Target, a YdhG-like domain-containing protein from Bacteria: MGAGRVGSFDDLMREVESSNVVSVARNLREVILEGLPGAVEVVRLGEGAASYGVGPKKMSDCHVYVMPHAHYVNLGFYFGARLPDPYGMLEGSGKRLRHIKVRSVVVARSKPVKALIAAGLEERRLALGFTSPG
Starting binder, an antibody Fv with its heavy-chain and light-chain variable domains: VH: QVQLQQSGPEVVKPGASVKMSCKASGYTSTSDQMHWVRQKPGQGLDWIGYIYLYSGYTDYDEKFKGKATLTSDTSTSTAYMELSSLRSEDTAVYYCARLVFNPPRRELTIYWGQGTLVTVSS VL: DIVMTQSPDSLAVSLGERVTMNCKSSQSLYLEIIDRNLLAWYQQKPGQSPKLLIYWASTRASGVPDRFSGSGSGTDFTLTISSVQAEDVAVYYCQQLLQNYTFGGGTKLEIK

Here is the predicted structure of the unmutated complex.
């Protein structure tokens, strides 16, 4: 329960005890925002996550979320089952949702992680009928 | 089976720009990266950047920022690279390459275009 | 930025010889998420586009002959050709895929 409580990313970080996890989460946020200028961020304090997408609707507009845990950050993909995953990083067996566990800033800023975040955006823009400026 | 067809050779003067194309044929994945690589005459390979076709997300090597611009046209499954302010040292073959990962087989395949020769001479 | 250094610059060997060539990175290429080193090897024959041989340091790409193998981890990697054939005349490049997709300078293989 607790779904629907919205706040800031700093509010979410105040709930995290590990300084390493805070640092990883902040770096993942930066990578996401760098990859989607104008991204819509919805910080869902009740779920303990921040979601990102082309709009605010979790089940249609968002492609990725940041969910801190005690020792790592889950970088989740709402439509992860549809992603190509060229490095074989995605975990999960559900219909759509996949995730990876990120434990360091070096990994958070690596090309494999950046590429996967971009793949999530690619899938969402195709599914929602968005196209790149040509 | 994916094939990449690149546009023909270009001969241009210093200071000009050139825009080359890389068209995918066969079936394509909507989430695959299209990479661009430079090879100067008699030299090795330089990674330029990549683009995702539908989102337009780009990632460049720092030395090509401002020099190369990657774009796409989703209706024709075509990626483009524009090179600006060309100088004689930009004379090279420019390749496109597409990474395709097959999750069931856990196989990575890379398809390469034939290359586009750009010659910059006065 | 990760710098990739290949050695030697060139080799000339007889048919059937075993060949090794080296690739060093300035930083570890290990990615713990998948327990793999993000290092690829390519072959470029004269007048042709590059061709993927090895990825994740040691995984042979589909259709690549068994005589090609990759090994190493962290910062030190080796491509081995167990018995060189005439069609192996090429330049061989390594590439790191962890940060900036940098290629090594290449190793040219020739037959004596």
């Amino acid at each position: 329960m607790g779904a629907g409580r919205v706040g800031s990313f700093d509010d979410l970080m105040r709930e995290v005890e590990s300084s390493n996890v805070v640092s990883v989460a902040r770096n993942l946020r930066e990578v996401i925002l760098e990859g989607l200028p104008g991204a819509v961020e919805v910080v869902r304090l009740g779920e303990g996550a921040a979601s990102y997408g082309v709009g605010p609707k979790k089940m249609s507009d968002c492609h990725v979320y940041v969910m801190p845990h005690a020792h790592y950050v889950n970088l989740g993909f709402y439509f992860g089952a549809r992603l190509p995953d060229p490095y074989g990083m995605l975990e999960g067996s559900g219909k759509r949702l996949r995730h990876i566990k990120v434990r360091s800033v070096v990994v958070a800023r690596s090309k494999p992680v950046k590429a996967l975040i971009a793949a999530g955006l690619e899938e969402r823009r195709l599914a929602l009928g968005f196209t790149s400026p040509g | 089976q994916v094939q990449l067809q690149q546009s023909g050779p270009e001969v241009v003067k210093p200071g000009a720009s050139v825009k080359m194309s890389c068209k995918a044929s066969g079936y394509t994945s909507t989430s695959d990266q299209m990479h661009w690589v430079r090879q100067k005459p008699g030299q090795g390979l330089d990674w330029i950047g990549y683009i995702y076709l539908y989102s337009g997300y780009t990632d460049y090597d720092e030395k090509f920022k401002g020099k190369a611009t990657l774009t796409s046209d989703t209706s024709t499954s075509t990626a483009y690279m524009e090179l600006s302010s060309l100088r004689s040292e930009d004379t090279a073959v420019y390749y496109c390459a597409r990474l395709v990962f097959n999750p069931p087989r856990r196989e990575l395949t890379i398809y390469w275009g034939q290359g586009t020769l750009v010659t910059v001479s006065s | 930025d990760i710098v990739m250094t290949q050695s030697p610059d060139s080799l000339a060997v007889s048919l059937g010889e075993r060949v090794t060539m080296n690739c060093k990175s300035s930083q570890s290429l290990y990615l713990e998420i998948i327990d793999r080193n993000l290092l690829a090897w390519y072959q470029q024959k004269p007048g042709q586009s590059p061709k993927l041989l090895i990825y994740w340091a040691s995984t042979r790409a589909s259709g690549v002959p068994d005589r090609f193998s990759g090994s190493g981890s962290g910062t030190d990697f080796t491509l081995t050709i167990s018995s060189v054939q005439a069609e192996d005349v090429a330049v061989y490049y390594c590439q790191q895929l962890l940060q900036n997709y940098t290629f090594g300078g290449g190793t040219k293989l020739e037959i004596k």

Residues are numbered straight along each chain as shown, not by an antibody scheme. Nothing here has been tested at the bench: the structures and every effect on binding come out of a model.

The site on the target has two halves. One is a helical stretch from A115 and A118 to E122 and L126, with small and greasy residues beside an acid. The heavy-chain covers it, mainly with Y52, Y54, S55 and Y57. The other is a hydrophobic patch made by Y87, M89, V107 and P112, where light-chain L31, I33, I34 and L38 sit. Between them is the target's K111, held by a salt bridge from heavy-chain D59, a backbone hydrogen bond from light-chain L98 and contact with light-chain Y101. "The baseline" below means the best design so far, and each step edits that design.

Step 1 is heavy-chain S31K/Y52E. Binding by this variant is predicted to trail the baseline's by a wide margin, so neither edit is kept. In the baseline, S31 touches the target's P84 and E122, while Y52 hydrogen-bonds through its side chain to the backbone of A115 and lies against A118, A119 and E122. The model finds no dependable pose for the variant, so there are no new contacts to read. A likely reason is that E52 puts a negative charge near the target's E122. K31 has the opposite charge, but its own effect can't be separated.

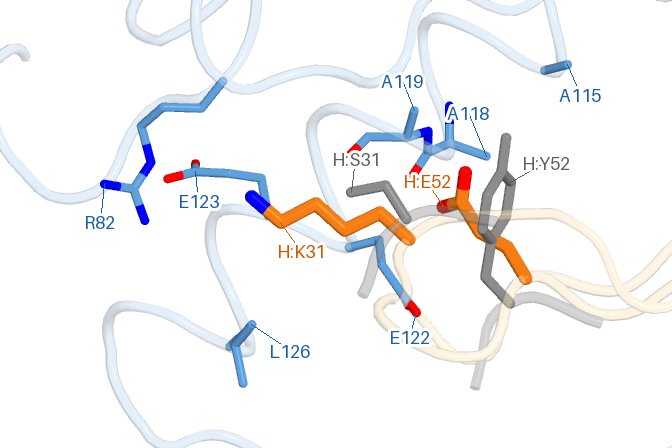
Heavy-chain S31K/Y52E laid onto the earlier design's pose, with old side chains gray, new ones orange and target residues, including A115, A118 and E122, blue. Here and below, any dashes link polar atoms that lie close in one sampled model; the text goes by what most predictions agree on, which may be fewer bonds.

Step 2 is heavy-chain T30N/F101L. The interaction between the target and this variant probably suffers, according to the model, and the baseline stands. N30 makes fuller contact with the target's L126 than T30 does. F101, though, rests on D85 and P86, and L101 only grazes P84 and D85. Leucine is smaller than phenylalanine and has no ring, which may be why the loop is less well covered.

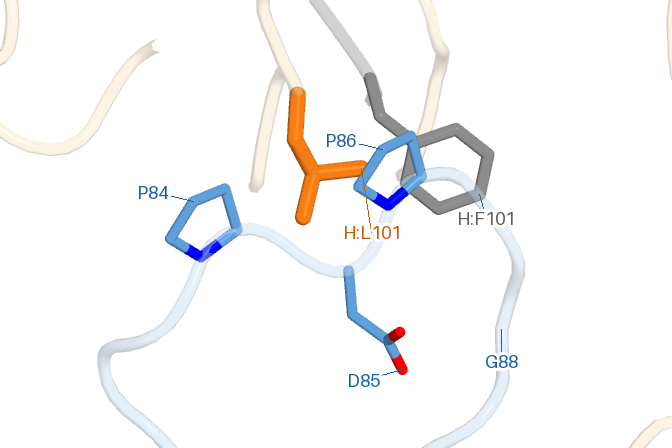
Close-up of heavy-chain F101L near the target's P84, D85, P86 and G88.

Step 3 is heavy-chain D32Y with light-chain L31V. Provided both are present, the binder's hold on the target is predicted to loosen badly, and the baseline is unchanged. Heavy-chain position 32 has no lasting contact with the target before or after. Light-chain L31 sits against V107 and P112, and V31 loses both. Its neighbor I33 also comes away from M89 and V107. Valine is shorter than leucine, so it plausibly fills less of this greasy patch.

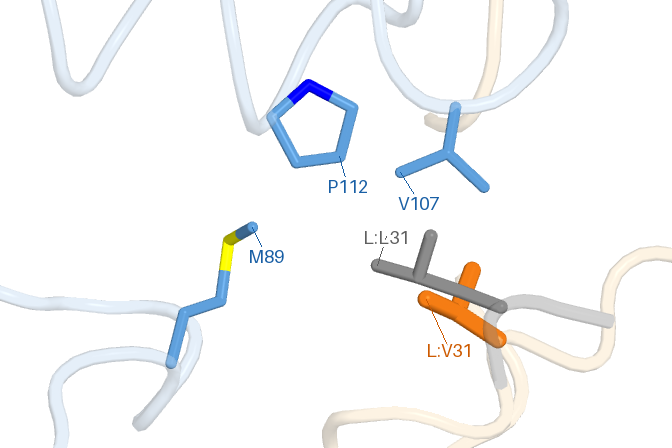
Close-up of light-chain L31V near the target's M89, V107 and P112.

Step 4 is heavy-chain Y57R with light-chain L38A. The model expects this variant to lose a great deal of affinity for the target, and the baseline carries on. Y57 lies against the target's G35 and A118, and L38 against Y87 and P112. No trustworthy pose comes back, so what replaces those contacts is unknown. Alanine is much smaller than leucine, which could cost hydrophobic contact, but the share due to R57 can't be told.

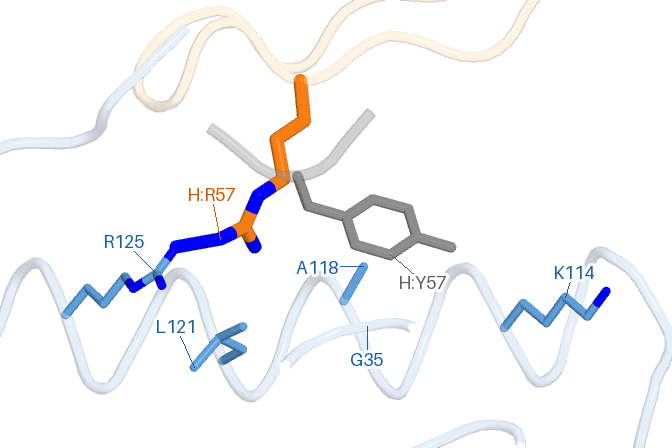
Close-up of heavy-chain Y57R near the target's G35, K114, A118, L121 and R125.

Step 5 is heavy-chain S55E with light-chain Y101V. I'd call the pair a heavy loser for binding the target, as predicted, and it goes no further. S55 is busy in the baseline: its backbone hydrogen-bonds to E122 and R125, and its side chain bonds to E122 as well. Y101 lies on K111. The variant's pose is too uncertain to interpret, but E55 would set one acid beside another, E122, and repulsion is a fair guess.

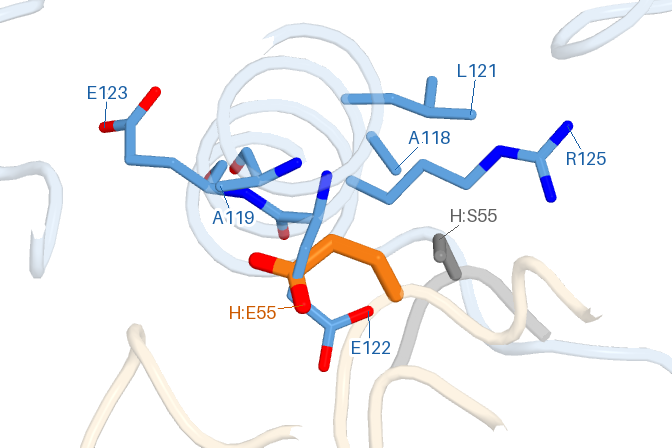
Heavy-chain S55E laid onto the earlier design's pose, near the target's A118, E122 and R125.

Step 6 is heavy-chain Y52D/Y57K. Predicted binding by this variant falls far short of the baseline's, which is kept. Y52 again stands to lose its side-chain hydrogen bond to the backbone of A115 and its contacts with A118, A119 and E122, while Y57 has G35 and A118 to lose. The model can't place the variant with confidence. As with E52, an acid at position 52 near E122 looks unfavorable, though K57 came along with it.

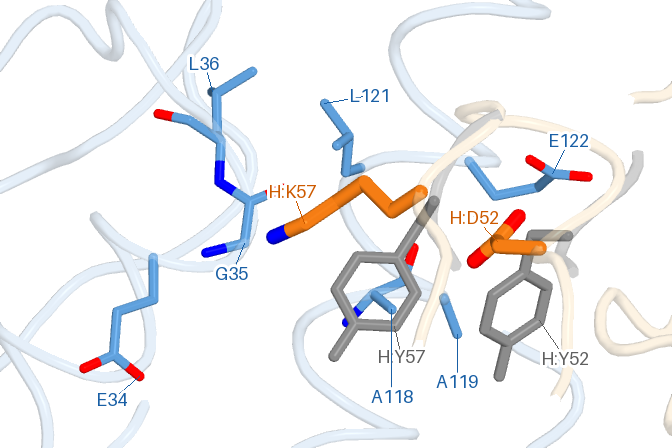
Heavy-chain Y52D/Y57K laid onto the earlier design's pose, near the target's G35, A118 and E122.

Step 7 is heavy-chain G56N with light-chain L98I. The interaction between the target and this variant suffers in the prediction, and the baseline holds its place. The contacts don't say why. I98 keeps the backbone-to-backbone hydrogen bond with K111, N56 brushes S132, P133 and G134 where G56 brushed E122 and S132, and the backbone of heavy-chain Y54 even picks up a hydrogen bond to S132.

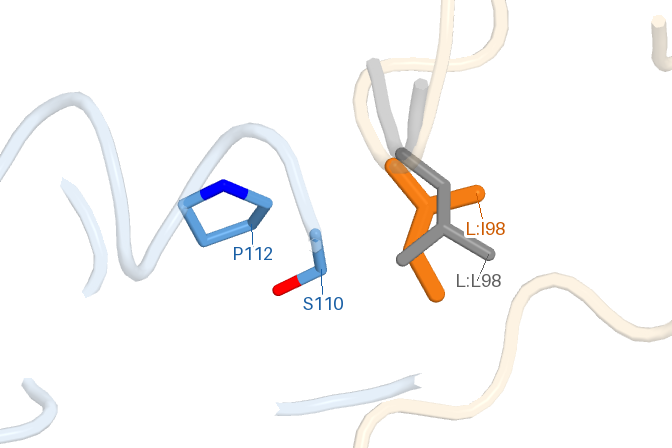
Close-up of light-chain L98I near the target's S110 and P112.

Step 8 is light-chain I34Q/L38Y. With both in place, the binder's hold on the target is predicted to loosen, so neither is carried forward. Q34 gains a side-chain hydrogen bond to the backbone of M89 but leaves Y87. Y38 gains one to the backbone of Y87 and touches M89, but leaves P112. The heavy-chain picks up contacts with K111 and P84, yet light-chain I33 loses M89 and V107. My inference is that the added polarity doesn't repay the lost hydrophobic contact.

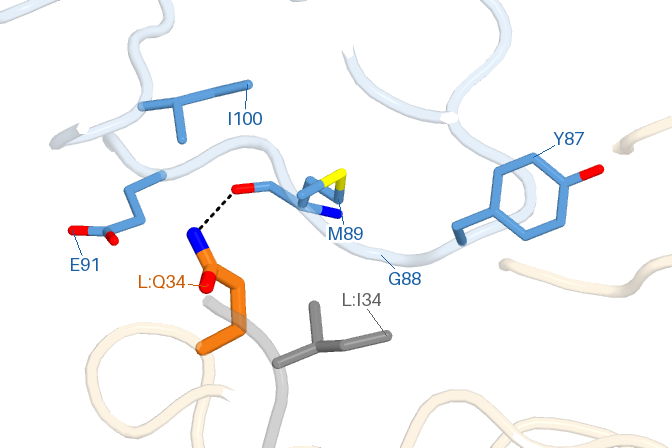
Close-up of light-chain I34Q near the target's Y87, G88, M89, E91 and I100.

Step 9 is heavy-chain Y54E with light-chain I34V. This variant is predicted to lose much of its affinity for the target, and the baseline remains. Y54 touches E122 and L126, and its backbone hydrogen-bonds to E122 and S132. I34 touches Y87 and M89. There is no reliable pose to compare. E54 would bring a negative charge up to E122, a probable penalty, while the milder I34V can't be judged from this pairing.

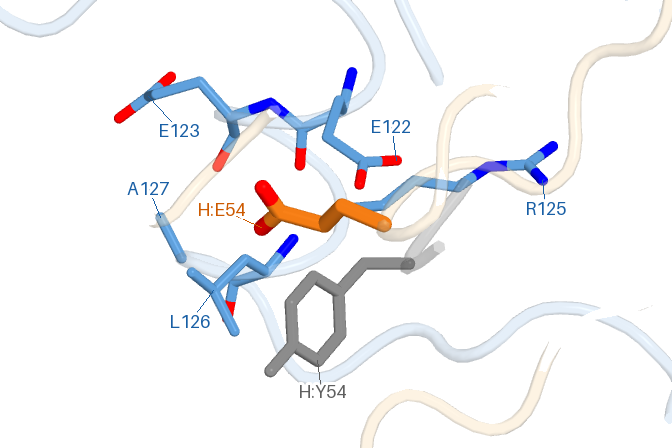
Heavy-chain Y54E laid onto the earlier design's pose, near the target's E122, R125 and L126.

Step 10 is heavy-chain T30S with light-chain I33T. I'd call it a loser for binding the target, on the model's word, and the baseline is untouched. S30 grazes L126 just as T30 does. I33 sits against M89 and V107, whereas T33 only skims V107. The backbone hydrogen bond from heavy-chain S55 to R125 also goes. Threonine is more polar than isoleucine, which probably suits this greasy spot less.

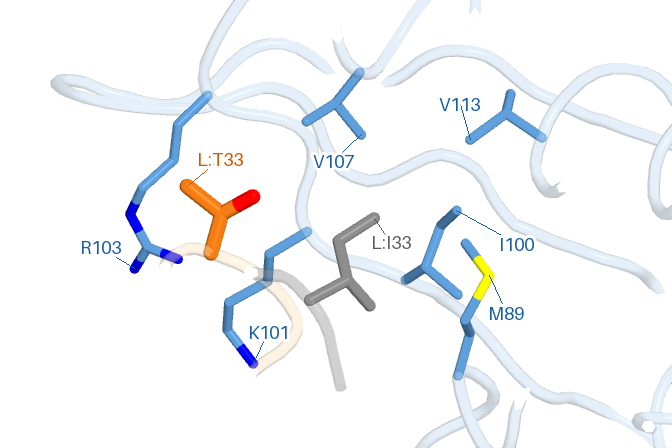
Close-up of light-chain I33T near the target's M89, I100, V107 and V113.

Step 11 is light-chain L38R/L98V. Binding by this variant is predicted to trail the baseline's by a long way, and both edits are dropped. L38 covers Y87 and P112, and L98 holds K111 backbone to backbone. The variant has no pose worth reading. R38 would put a charge where a hydrophobic side chain was, a plausible cost, but V98 may contribute too.

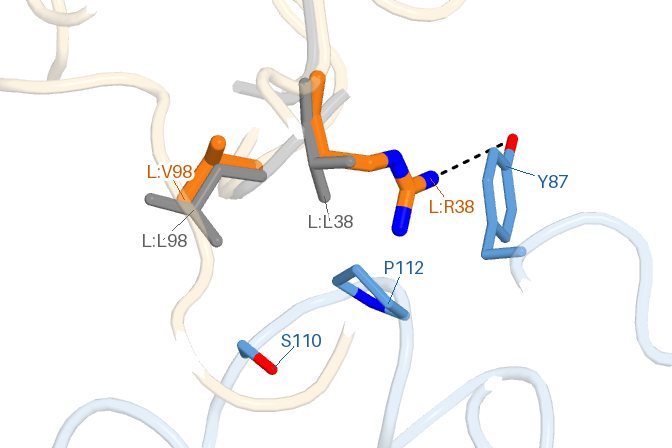
Close-up of light-chain L38R/L98V near the target's Y87, S110 and P112.

Step 12 is heavy-chain S55W with light-chain L97W. The interaction between the target and this variant is expected to suffer, and the baseline stays put. On paper the contacts look rich: W55 keeps a side-chain hydrogen bond to E122, adds one to that residue's backbone, and reaches L126 and S132, while W97 settles on Y87. Against that, the backbone hydrogen bonds from residue 55 to E122 and R125 and from Y54 to E122 are gone. The contacts alone don't settle the matter.

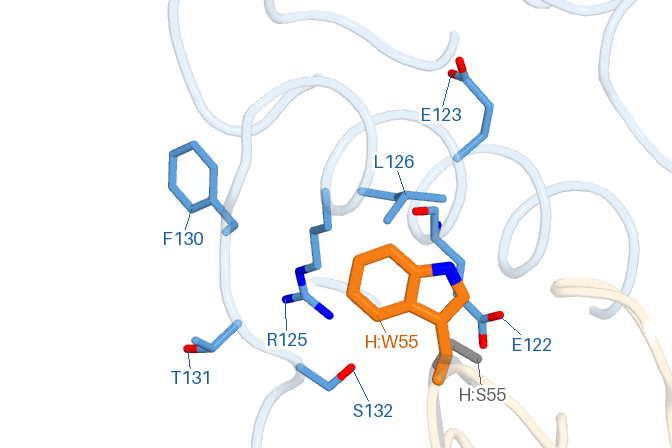
Heavy-chain S55W with the old binder laid onto the new pose, near the target's E122, R125, L126 and S132.

Step 13 is heavy-chain P103G with light-chain L31F. Provided both are present, the binder's hold on the target is predicted to tighten, and the pair becomes the new baseline. F31 keeps V107 and P112 and adds M89. Heavy-chain W47 now touches K111, although the backbone hydrogen bonds from Y54 and S55 to E122, and from S55 to R125, disappear. Phenylalanine's larger aromatic side chain likely covers the patch better. Position 103 has no lasting contact either way, so G103's share is unknown.

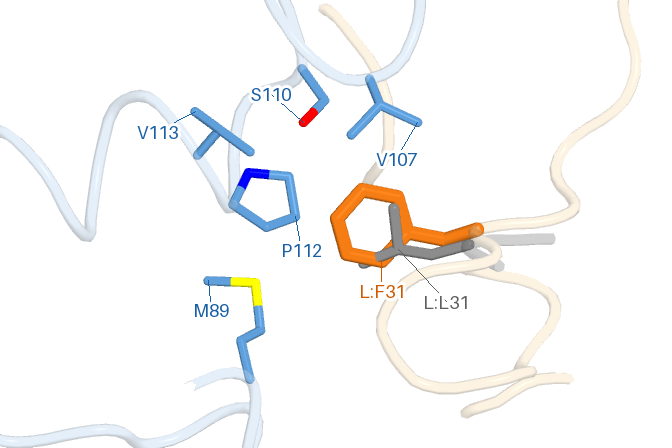
Close-up of light-chain L31F near the target's M89, V107, S110, P112 and V113.

Step 14 is light-chain N100W/Y101V, on the new baseline. The model expects this variant to lose a great deal of affinity for the target, and it is set aside. W100 only brushes K111, as N100 did, while V101 gives up Y101's contact with K111. W47 leaves K111 too. I34 and L38 now meet Y87, which evidently isn't enough. Losing tyrosine's larger aromatic side chain beside K111 is a reasonable suspect.

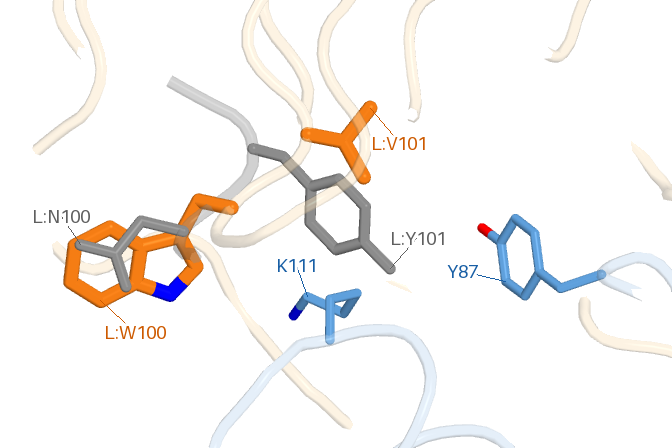
Close-up of light-chain N100W/Y101V near the target's Y87 and K111.

Step 15 is light-chain L29V/L97Q. I'd call it a winner for binding the target, again as a prediction, and both edits join the baseline. Position 29 makes no lasting contact before or after, and Q97 still just grazes K111 and P112. The gains are next door: I34 and L38 now rest on Y87, and the side chain of Q99 hydrogen-bonds to the backbone of V106. Y52 leaves E122. The extra contact with Y87 may help, but the two edits can't be told apart.

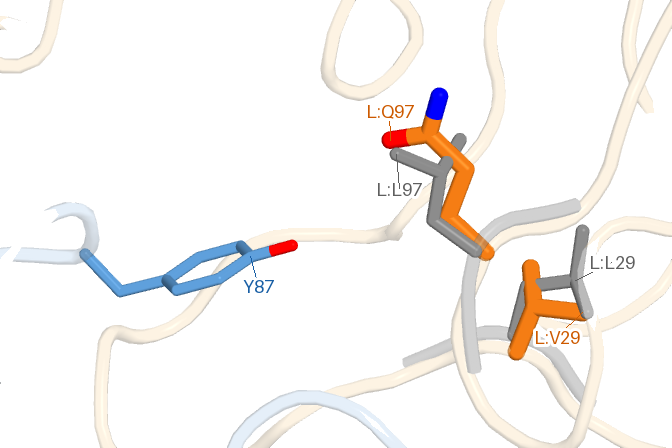
Close-up of light-chain L29V/L97Q near the target's Y87.

That last variant is the overall best, carrying heavy-chain P103G and light-chain L29V, L31F and L97Q, and it is predicted to bind far better than the start: VH: QVQLQQSGPEVVKPGASVKMSCKASGYTSTSDQMHWVRQKPGQGLDWIGYIYLYSGYTDYDEKFKGKATLTSDTSTSTAYMELSSLRSEDTAVYYCARLVFNGPRRELTIYWGQGTLVTVSS VL: DIVMTQSPDSLAVSLGERVTMNCKSSQSVYFEIIDRNLLAWYQQKPGQSPKLLIYWASTRASGVPDRFSGSGSGTDFTLTISSVQAEDVAVYYCQQQLQNYTFGGGTKLEIK

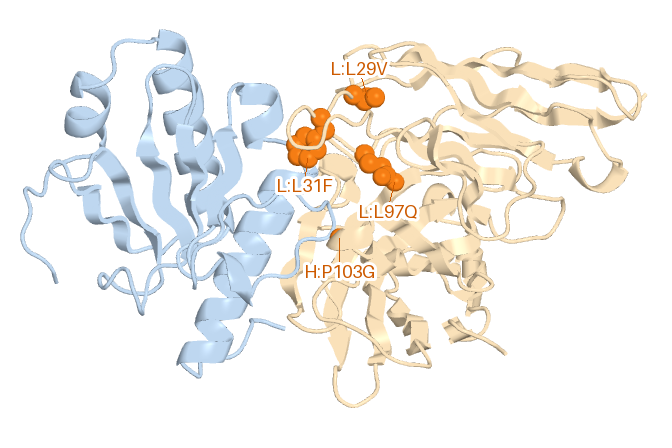
The whole final complex, with the target pale blue, the binder pale orange and the side chains that differ from the start shown as orange spheres.

So what does this target want? The predictions favor a greasy light-chain surface over Y87, M89, V107 and P112. Position 31 is the clearest case: phenylalanine goes with a gain and valine with a large loss, though each had a partner edit. Keep 33, 34 and 38 hydrophobic. I33T, I34Q and every swap tried at L38 (A, Y, R) sit in variants predicted to be worse.

K111 wants several partners at once. Heavy-chain D59 keeps its salt bridge from start to finish, light-chain L98 keeps its backbone hydrogen bond, and light-chain Y101 looks worth holding, since both variants with V101 are predicted to be far worse.

On the heavy-chain side, avoid acids facing E122: Y52E, Y52D, Y54E and S55E all appear in variants with large predicted losses, always alongside another edit. Small S55 is favored over tryptophan too. Keep Y57 beside A118, and an aromatic at F101 near P86, the latter on weaker evidence. Y52 deserves a lighter hand, because it no longer features among the main contacts of the final design.